Scientist: The target is an Actinomycetes protein, Activator of Hsp90 ATPase homologue 1/2-like C-terminal domain-containing protein.

Target sequence: MTEPAFVHDTEISTSPLRLWEALTEGAVTRRYWSGRRVESTWVPGSPIRFYESSSETITHHGVVLEVDEPKRLSYTLREVPAGEDGHTDPQDDAASRITIDVEQVAGGGVRFRLVQDRLAEAAELAAVGKSWAPILTNLQALLENDNAQYPAPGNQ

Starting minibinder: SAEEELRRLAEELAEELRRQEDAEIEIRVRRERDDDDDDDDDIVATVIVRDRNGRTRQYYLFRERDQ

Folding the sequences together gives this model.
């Protein structure tokens, strides 16, 4: 039995560490995540926030759930509603969950699996996928371009 | 139906993916049996993207059947 969920699953020619940095460092997320930089202490229970490009506007926030570097990252996330202050610690009652698993594969590279679940209704799936598609495409391109210039040391 | 809805949602995603890249896109929708033998079956739409280099990526949209 499965509630509504969006899943993206691919192999990326990169290292687990470089992928982890791209997921957790705002200086890197701003390069592929529609200009948004992530900010978090990455401690379970602490907040996670995404800031718009060149402003201090918080567009999304949530709570860190799991951090097992470089294998698993999980957090809740919701868009900050109009008129709300994104600096307030998020309430978790309307947030969906993001779970990312990273597995090093033979021959170099990683398997990257992203799941977004705890969605209120199946009708959200297309919008969720449309929001993720350019982000995930850009993430893979960024990491594979970096690897072509500065190849990672084999499997780690 | 739930199957028709999920196919429509997958087609919306596929349209976005075609705007981003020159790729072949295949959509499959199937009922996935539940190992628990409950009354519920899951429905899975899979969007398979094959780029010009032959590399594939998958996106899955999951939901339960109506009822």
């Amino acid at each position: 039995m499965t509630e509504p969920a969006f899943v993206h699953d691919t192999e990326i020619s990169t290292s687990p560490l470089r992928l982890w940095e791209a997921l957790t460092e705002g200086a890197v997320t701003r390069r592929y995540w529609s200009g948004r930089r992530v900010e978090s202490t990455w401690v379970p229970g602490s907040p996670i926030r995404f800031y718009e490009s060149s402003s201090e506007t918080i567009t999304h926030h949530g709570v860190v759930l799991e951090v097992d570097e470089p294998k698993r990252l999980s957090y809740t996330l919701r868009e900050v509603p109009a008129g709300e202050d994104g600096h307030t610690d998020p309430q978790d009652d309307a947030a969906s969950r993001i779970t990312i698993d990273v597995e090093q594969v033979a021959g170099g590279g990683v398997r990257f699996r992203l799941v977004q679940d705890r969605l209120a209704e199946a009708a959200e799936l297309a919008a969720v996928g449309k929001s993720w598609a350019p982000i995930l495409t850009n993430l893979q391109a960024l990491l594979e371009n970096d690897n072509a210039q500065y190849p990672a040391p084999g499997n780690q | 139906s739930a199957e028709e809805e999920l196919r429509r949602l997958a087609e919306e995603l596929a349209e976005e993916l075609r705007r981003q890249e020159d790729a072949e896109i295949e959509i499959r929708v199937r009922r996935e049996r539940d190992d628990d033998d409950d009354d519920d079956d899951d429905i899975v739409a899979t969007v398979i993207v094959r780029d010009r280099n032959g590399r594939t990526r998958q996106y899955y949209l999951f939901r339960e059947r109506d009822q």

Colleague: All structures and outcomes here are computational predictions, untested by experiment.

Scientist: What happens with binder mutations Glu12 to Met and Leu13 to Asp in the helix, plus Asp34 to Glu in a loop?

Colleague: Predicted affinity is much lower, so the starting design remains the current lead. Originally, Glu12 forms a salt bridge with target Lys130, and Leu13 rests against target Gly129. The mutant cannot be placed reliably. Putting a charge against glycine, which offers no compensating side chain, may be costly, but the three effects are inseparable.

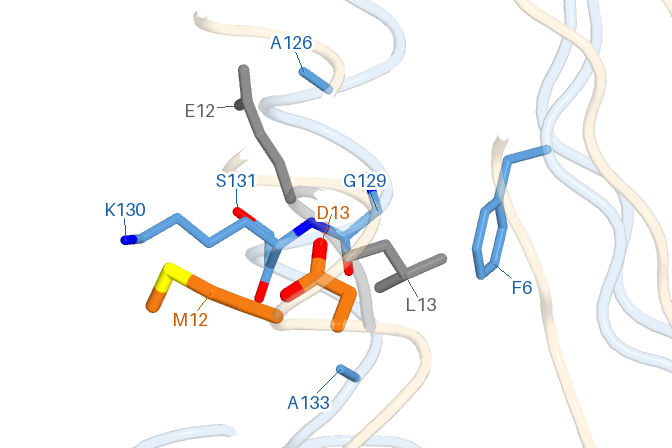
Binder Leu13 to Asp and Glu12 to Met, old side chains gray and new ones orange, with target Ala126, Gly129 and Lys130 in blue. Here and below, any dashes link polar atoms that lie close in one sampled model; some don't hold up in repeat predictions, and the text doesn't count them.

Scientist: And Glu5 to Asp in the helix, with Tyr59 to Pro in the third strand?

Colleague: That is a far poorer predicted binder, with no dependable placement. Glu5 only grazes the target, whereas Tyr59 lies against target Phe6 and His8. Its strand pairs with a target strand, and proline, lacking a backbone NH, probably distorts that arrangement.

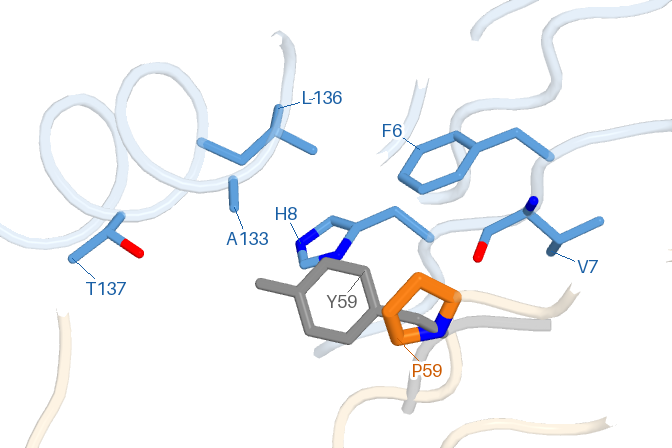
Binder Tyr59 to Pro, with target Phe6, Val7 and His8.

Scientist: What about Arg55 to Asn, in that same strand?

Colleague: Predicted affinity is lower. Arginine forms a salt bridge with target Glu144, which the short, neutral asparagine hardly reaches. Binder Gln58 also loses a hydrogen bond to target His8. The missing charge pair is a likely cause.

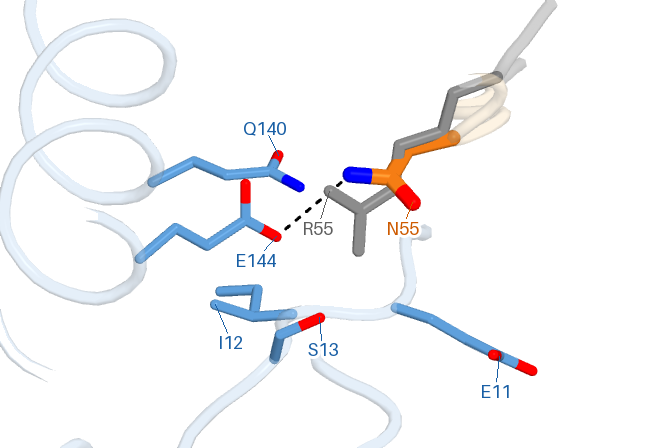
Binder Arg55 to Asn, with target Gln140 and Glu144.

Scientist: And Arg55 to Lys?

Colleague: This design is a better predicted binder and becomes the current lead. Lysine keeps the salt bridge to target Glu144 and adds a hydrogen bond to the backbone of target Glu11. Its compact charged tip seems well placed to serve both.

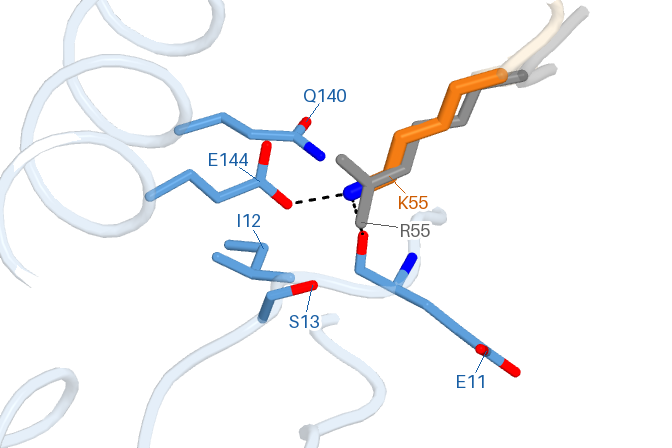
Binder Arg55 to Lys, with target Glu11 and Glu144.

Scientist: How does Lys55 to Gln fare with Phe62 to Met, farther along the strand?

Colleague: It has lower predicted affinity than the current lead. Glutamine loses both of lysine's polar links. Methionine retains the backbone bond to target Ala5 but trades contact with target Val7 for Met1. Losing the charge at 55 again looks unfavorable, though either mutation could contribute.

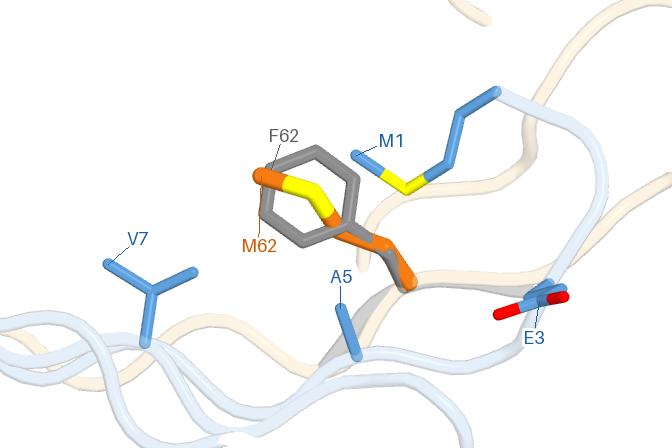
Binder Phe62 to Met, with target Met1, Ala5 and Val7.

Scientist: What of Arg52 to Ser in a loop and Tyr60 to Trp in the third strand?

Colleague: Together they make a much poorer predicted binder. Neither residue at 52 steadily touches the target, and tryptophan keeps tyrosine's backbone bond and packing with target Val7. The contacts don't explain the drop.

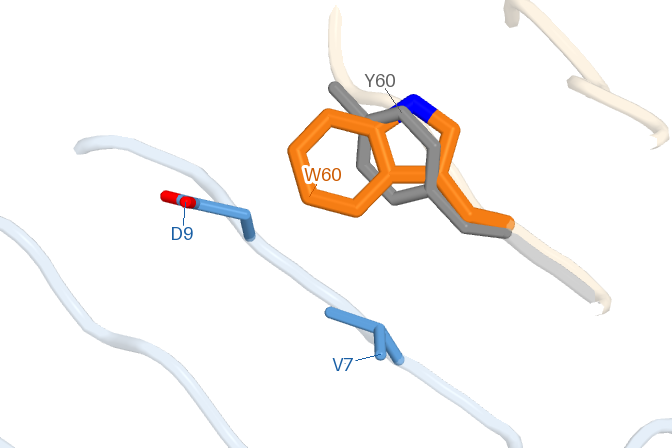
Binder Tyr60 to Trp, with target Val7 and Asp9.

Scientist: Suppose the mutations are Arg52 to Lys, Arg57 to Leu and Phe62 to Tyr?

Colleague: Predicted affinity is far lower. In the third strand, Arg57 spans target His8 and Thr10, while leucine reaches only His8. Contacts at 52 and 62 are unchanged, but binder Gln20 loses its hold on target Ala133 and Thr137. Arginine's reach may matter, although this design doesn't isolate it.

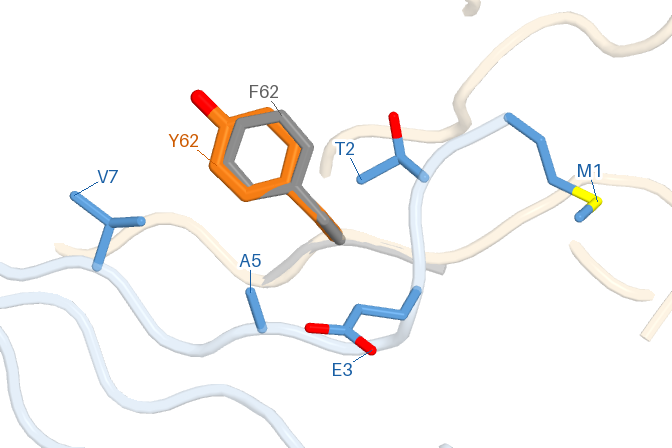
Binder Phe62 to Tyr, with target Ala5 and Val7.

Scientist: What about Leu9 to Met and Glu12 to Phe in the helix, with Asp42 to Asn in the second strand?

Colleague: The result is a much poorer predicted binder whose position on the target is uncertain. In the current lead, Leu9 and Glu12 meet target Ala126, and Asp42 touches target Met1 and Thr2. Phenylalanine cannot replace the salt bridge to target Lys130, which may be part of the cost.

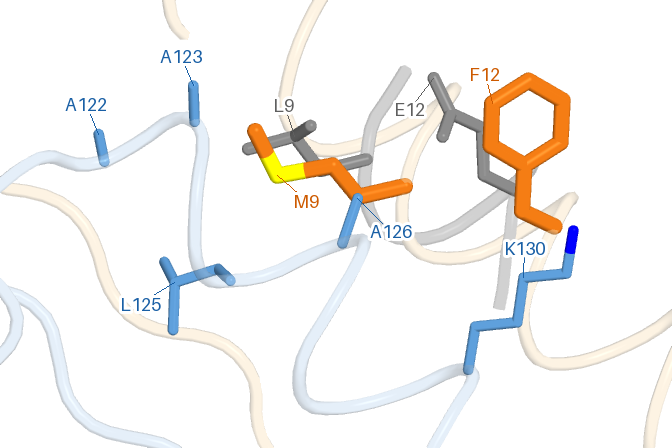
Binder Leu9 to Met and Glu12 to Phe, with target Ala126 and Lys130.

Scientist: And Tyr59 to Asn alone?

Colleague: Predicted affinity is much lower. The ring's packing against target Phe6 and His8 gives way to a backbone bond with target Asp9. The binder shifts, losing its salt bridges to target Lys130 and Glu144. This suggests that tyrosine helps position the whole binder.

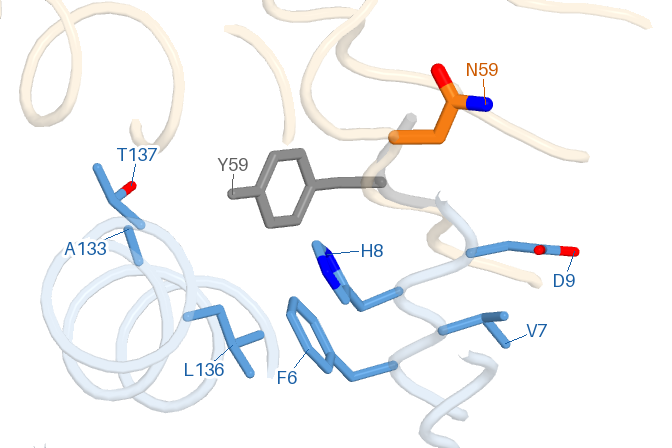
Binder Tyr59 to Asn, with target Phe6, His8 and Asp9.

Scientist: How about Glu12 to Val and Glu16 to Gln in the helix, plus Leu61 to Ser in the third strand?

Colleague: That gives a poorer predicted binder. Both helix positions lose contact with target Lys130. Leu61 nestles against target Phe6 and Leu125, whereas serine makes a backbone bond to target Ala5 as the binder moves. Lost hydrophobic packing and lost charge pairing could both contribute.

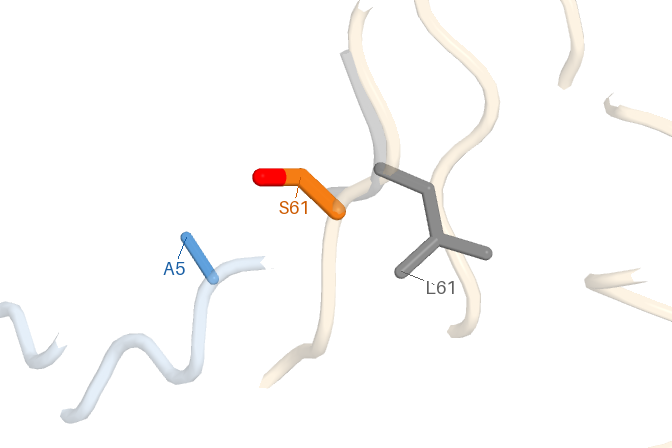
Binder Leu61 to Ser near target Ala5, with the old binder overlaid on the new pose.

Scientist: What comes of Leu17 to Met in the helix, with Asp42 to Leu?

Colleague: Much lower predicted affinity. Methionine still meets target Ala133, as leucine does, but position 42 lets go of target Met1 and Thr2. Binder Gln20 also loses its hydrogen bond to target Thr137. These modest changes don't clearly account for so large a drop.

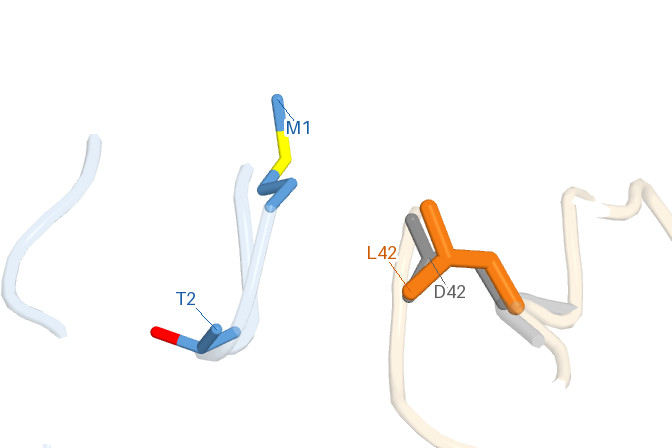
Binder Asp42 to Leu, with target Met1 and Thr2.

Scientist: And Asp42 to Ile, with Gln58 to Arg in the third strand?

Colleague: This is a far better predicted binder, and both mutations enter the current lead. Isoleucine leaves target Met1 and Thr2 and just brushes Glu3. Arginine keeps glutamine's backbone bonds to target His8 and Asp9, so the contacts offer little explanation. A less negative binder might suit this acidic target strand, but neither mutation can be credited alone.

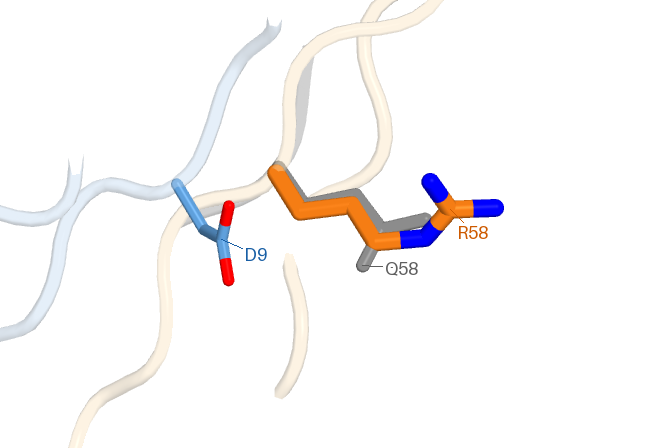
Binder Gln58 to Arg, with target Asp9.

Scientist: What does Leu61 to Ile do?

Colleague: It makes predicted affinity much lower. Position 61 leaves target Phe6 and Leu125 for Val7 and a backbone bond to Ala5. The binder shifts, and its helix loses contacts with target Ala126, Gly129 and Lys130. Isoleucine is similarly hydrophobic but branches nearer the backbone, so shape appears to matter here.

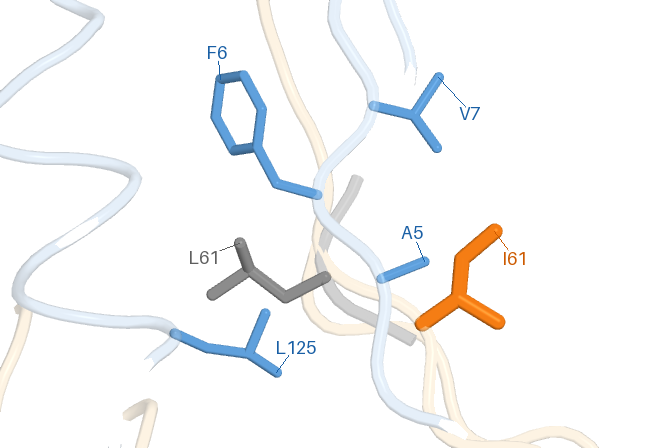
Binder Leu61 to Ile, with target Phe6, Val7 and Leu125.

Scientist: What about Gln20 to Ile in the helix, Asp35 to Pro in a loop and Thr46 to Glu in the second strand?

Colleague: Predicted affinity is higher, and all three carry into the current lead. Isoleucine keeps contact with target Ala133 and Pro134 and replaces the hydrogen bond to target Thr137 with packing. That largely nonpolar patch plausibly suits it. Positions 35 and 46 make no lasting target contact, though they could help indirectly.

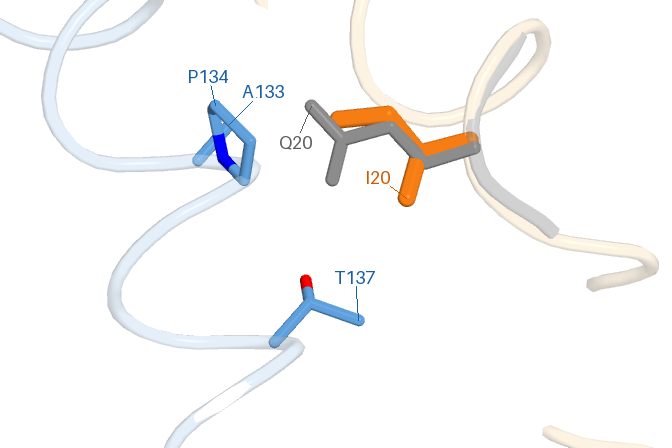
Binder Gln20 to Ile, with target Ala133, Pro134 and Thr137.

Scientist: And Arg57 to Lys with Phe62 to Asp?

Colleague: The pair yields a poorer predicted binder. Lysine preserves the contacts with target His8 and Thr10. Aspartate keeps the backbone bond but loses the ring's packing against target Met1, Ala5 and Val7, a nonpolar surface probably ill suited to a charge.

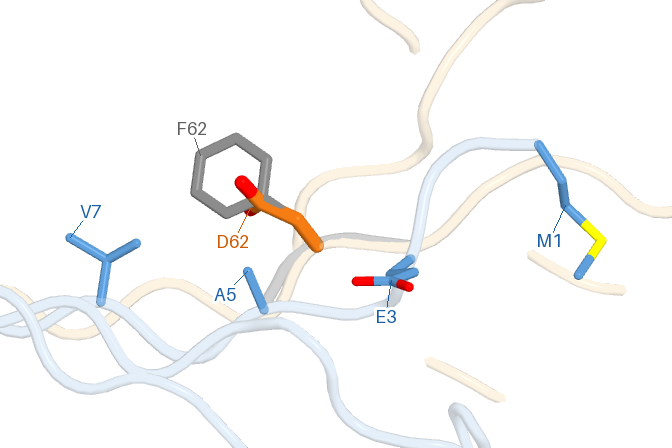
Binder Phe62 to Asp, with target Met1, Ala5 and Val7.

Scientist: How do Tyr59 to Phe and Leu61 to Ser fare together?

Colleague: Predicted affinity is lower. Both positions leave target Phe6 and form backbone bonds, 59 with target Asp9 and 61 with target Val7. The strand pairing apparently slips, and the salt bridge to target Lys130 disappears. With serine present, the cost of removing tyrosine's hydroxyl is unknown.

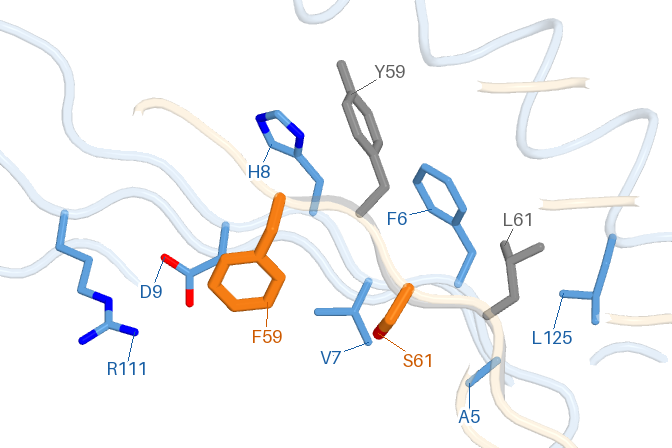
Binder Tyr59 to Phe and Leu61 to Ser, with target Phe6, Val7 and Asp9.

Scientist: What about Leu9 to Trp with Tyr59 to Ser?

Colleague: That design is a poorer predicted binder. Tryptophan extends leucine's contact with target Ala126 to Ala122, Ala123 and Leu125. Serine makes backbone bonds but gives up the packing against target Phe6 and His8. Losing that ring may outweigh any benefit from the broader helix contact.

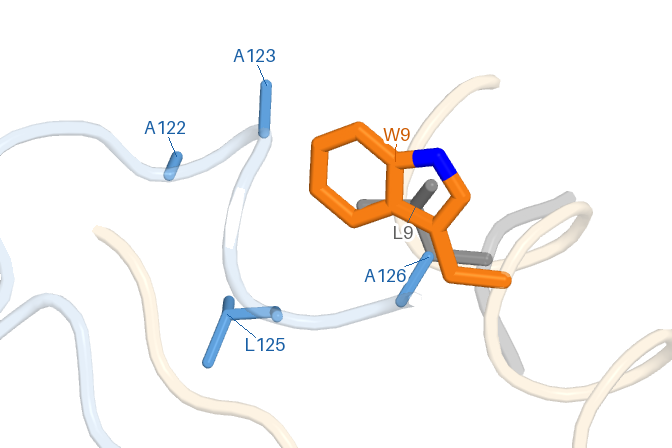
Binder Leu9 to Trp, with target Ala122, Ala123, Leu125 and Ala126.

Scientist: And Leu13 to Thr?

Colleague: Predicted affinity is far lower. Threonine still touches target Gly129, so the contacts alone don't explain it. Glycine leaves room on the target helix, and leucine may fill that space better than a short, polar side chain.

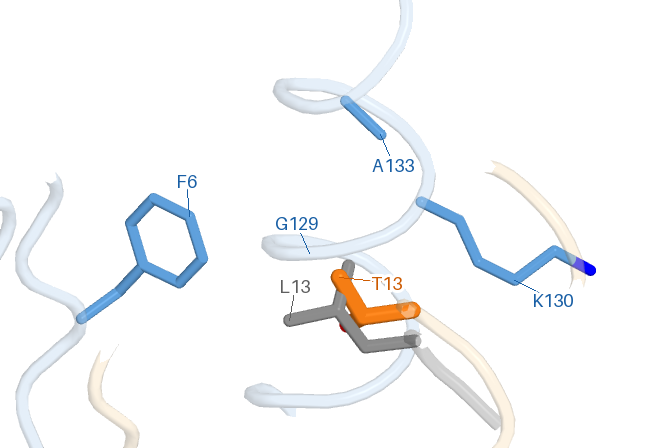
Binder Leu13 to Thr, with target Phe6, Gly129, Lys130 and Ala133.

Scientist: Which design comes out best overall?

Colleague: The current lead, a far better predicted binder than the start. It carries Gln20 to Ile, Asp35 to Pro, Asp42 to Ile, Thr46 to Glu, Arg55 to Lys and Gln58 to Arg.

Its sequence is: SAEEELRRLAEELAEELRRIEDAEIEIRVRRERDPDDDDDDIIVAEVIVRDRNGKTRRYYLFRERDQ

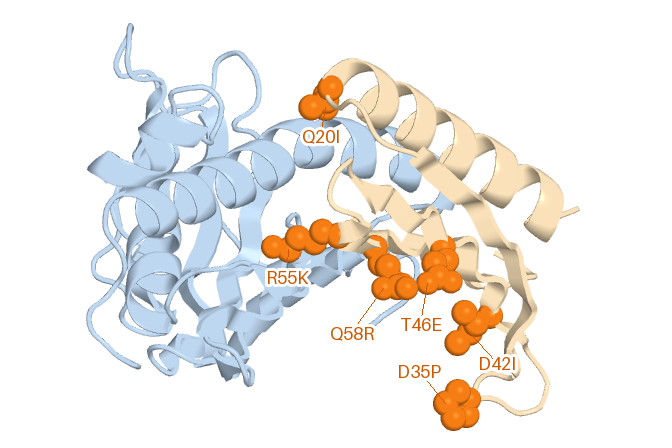
The final complex, target pale blue and binder pale orange, with side chains that differ from the start as orange spheres.

Scientist: So what does this target want from a binder?

Colleague: The predictions favor a strand paired with the target's strand, alongside a helix lying against the target's helix. Binder positions 58, 60 and 62 supply backbone bonds to target Asp9, Val7 and Ala5. Between them, aromatic Tyr59 and hydrophobic Leu61 appear to fix the alignment around target Phe6. Single mutations support both, as well as Leu13 over target Gly129 and positively charged Lys55 between target Glu11 and Glu144.

Combined mutations give weaker support for an acidic residue at binder position 12 facing target Lys130, nonpolar side chains at 20 and 62, a long one at 57, and Ile42 together with Arg58. The predictions disfavor proline or small polar residues at 59, short polar residues at 13, a neutral amide at 55, and serine or even isoleucine at 61, where hydrophobicity seems to need leucine's shape as well.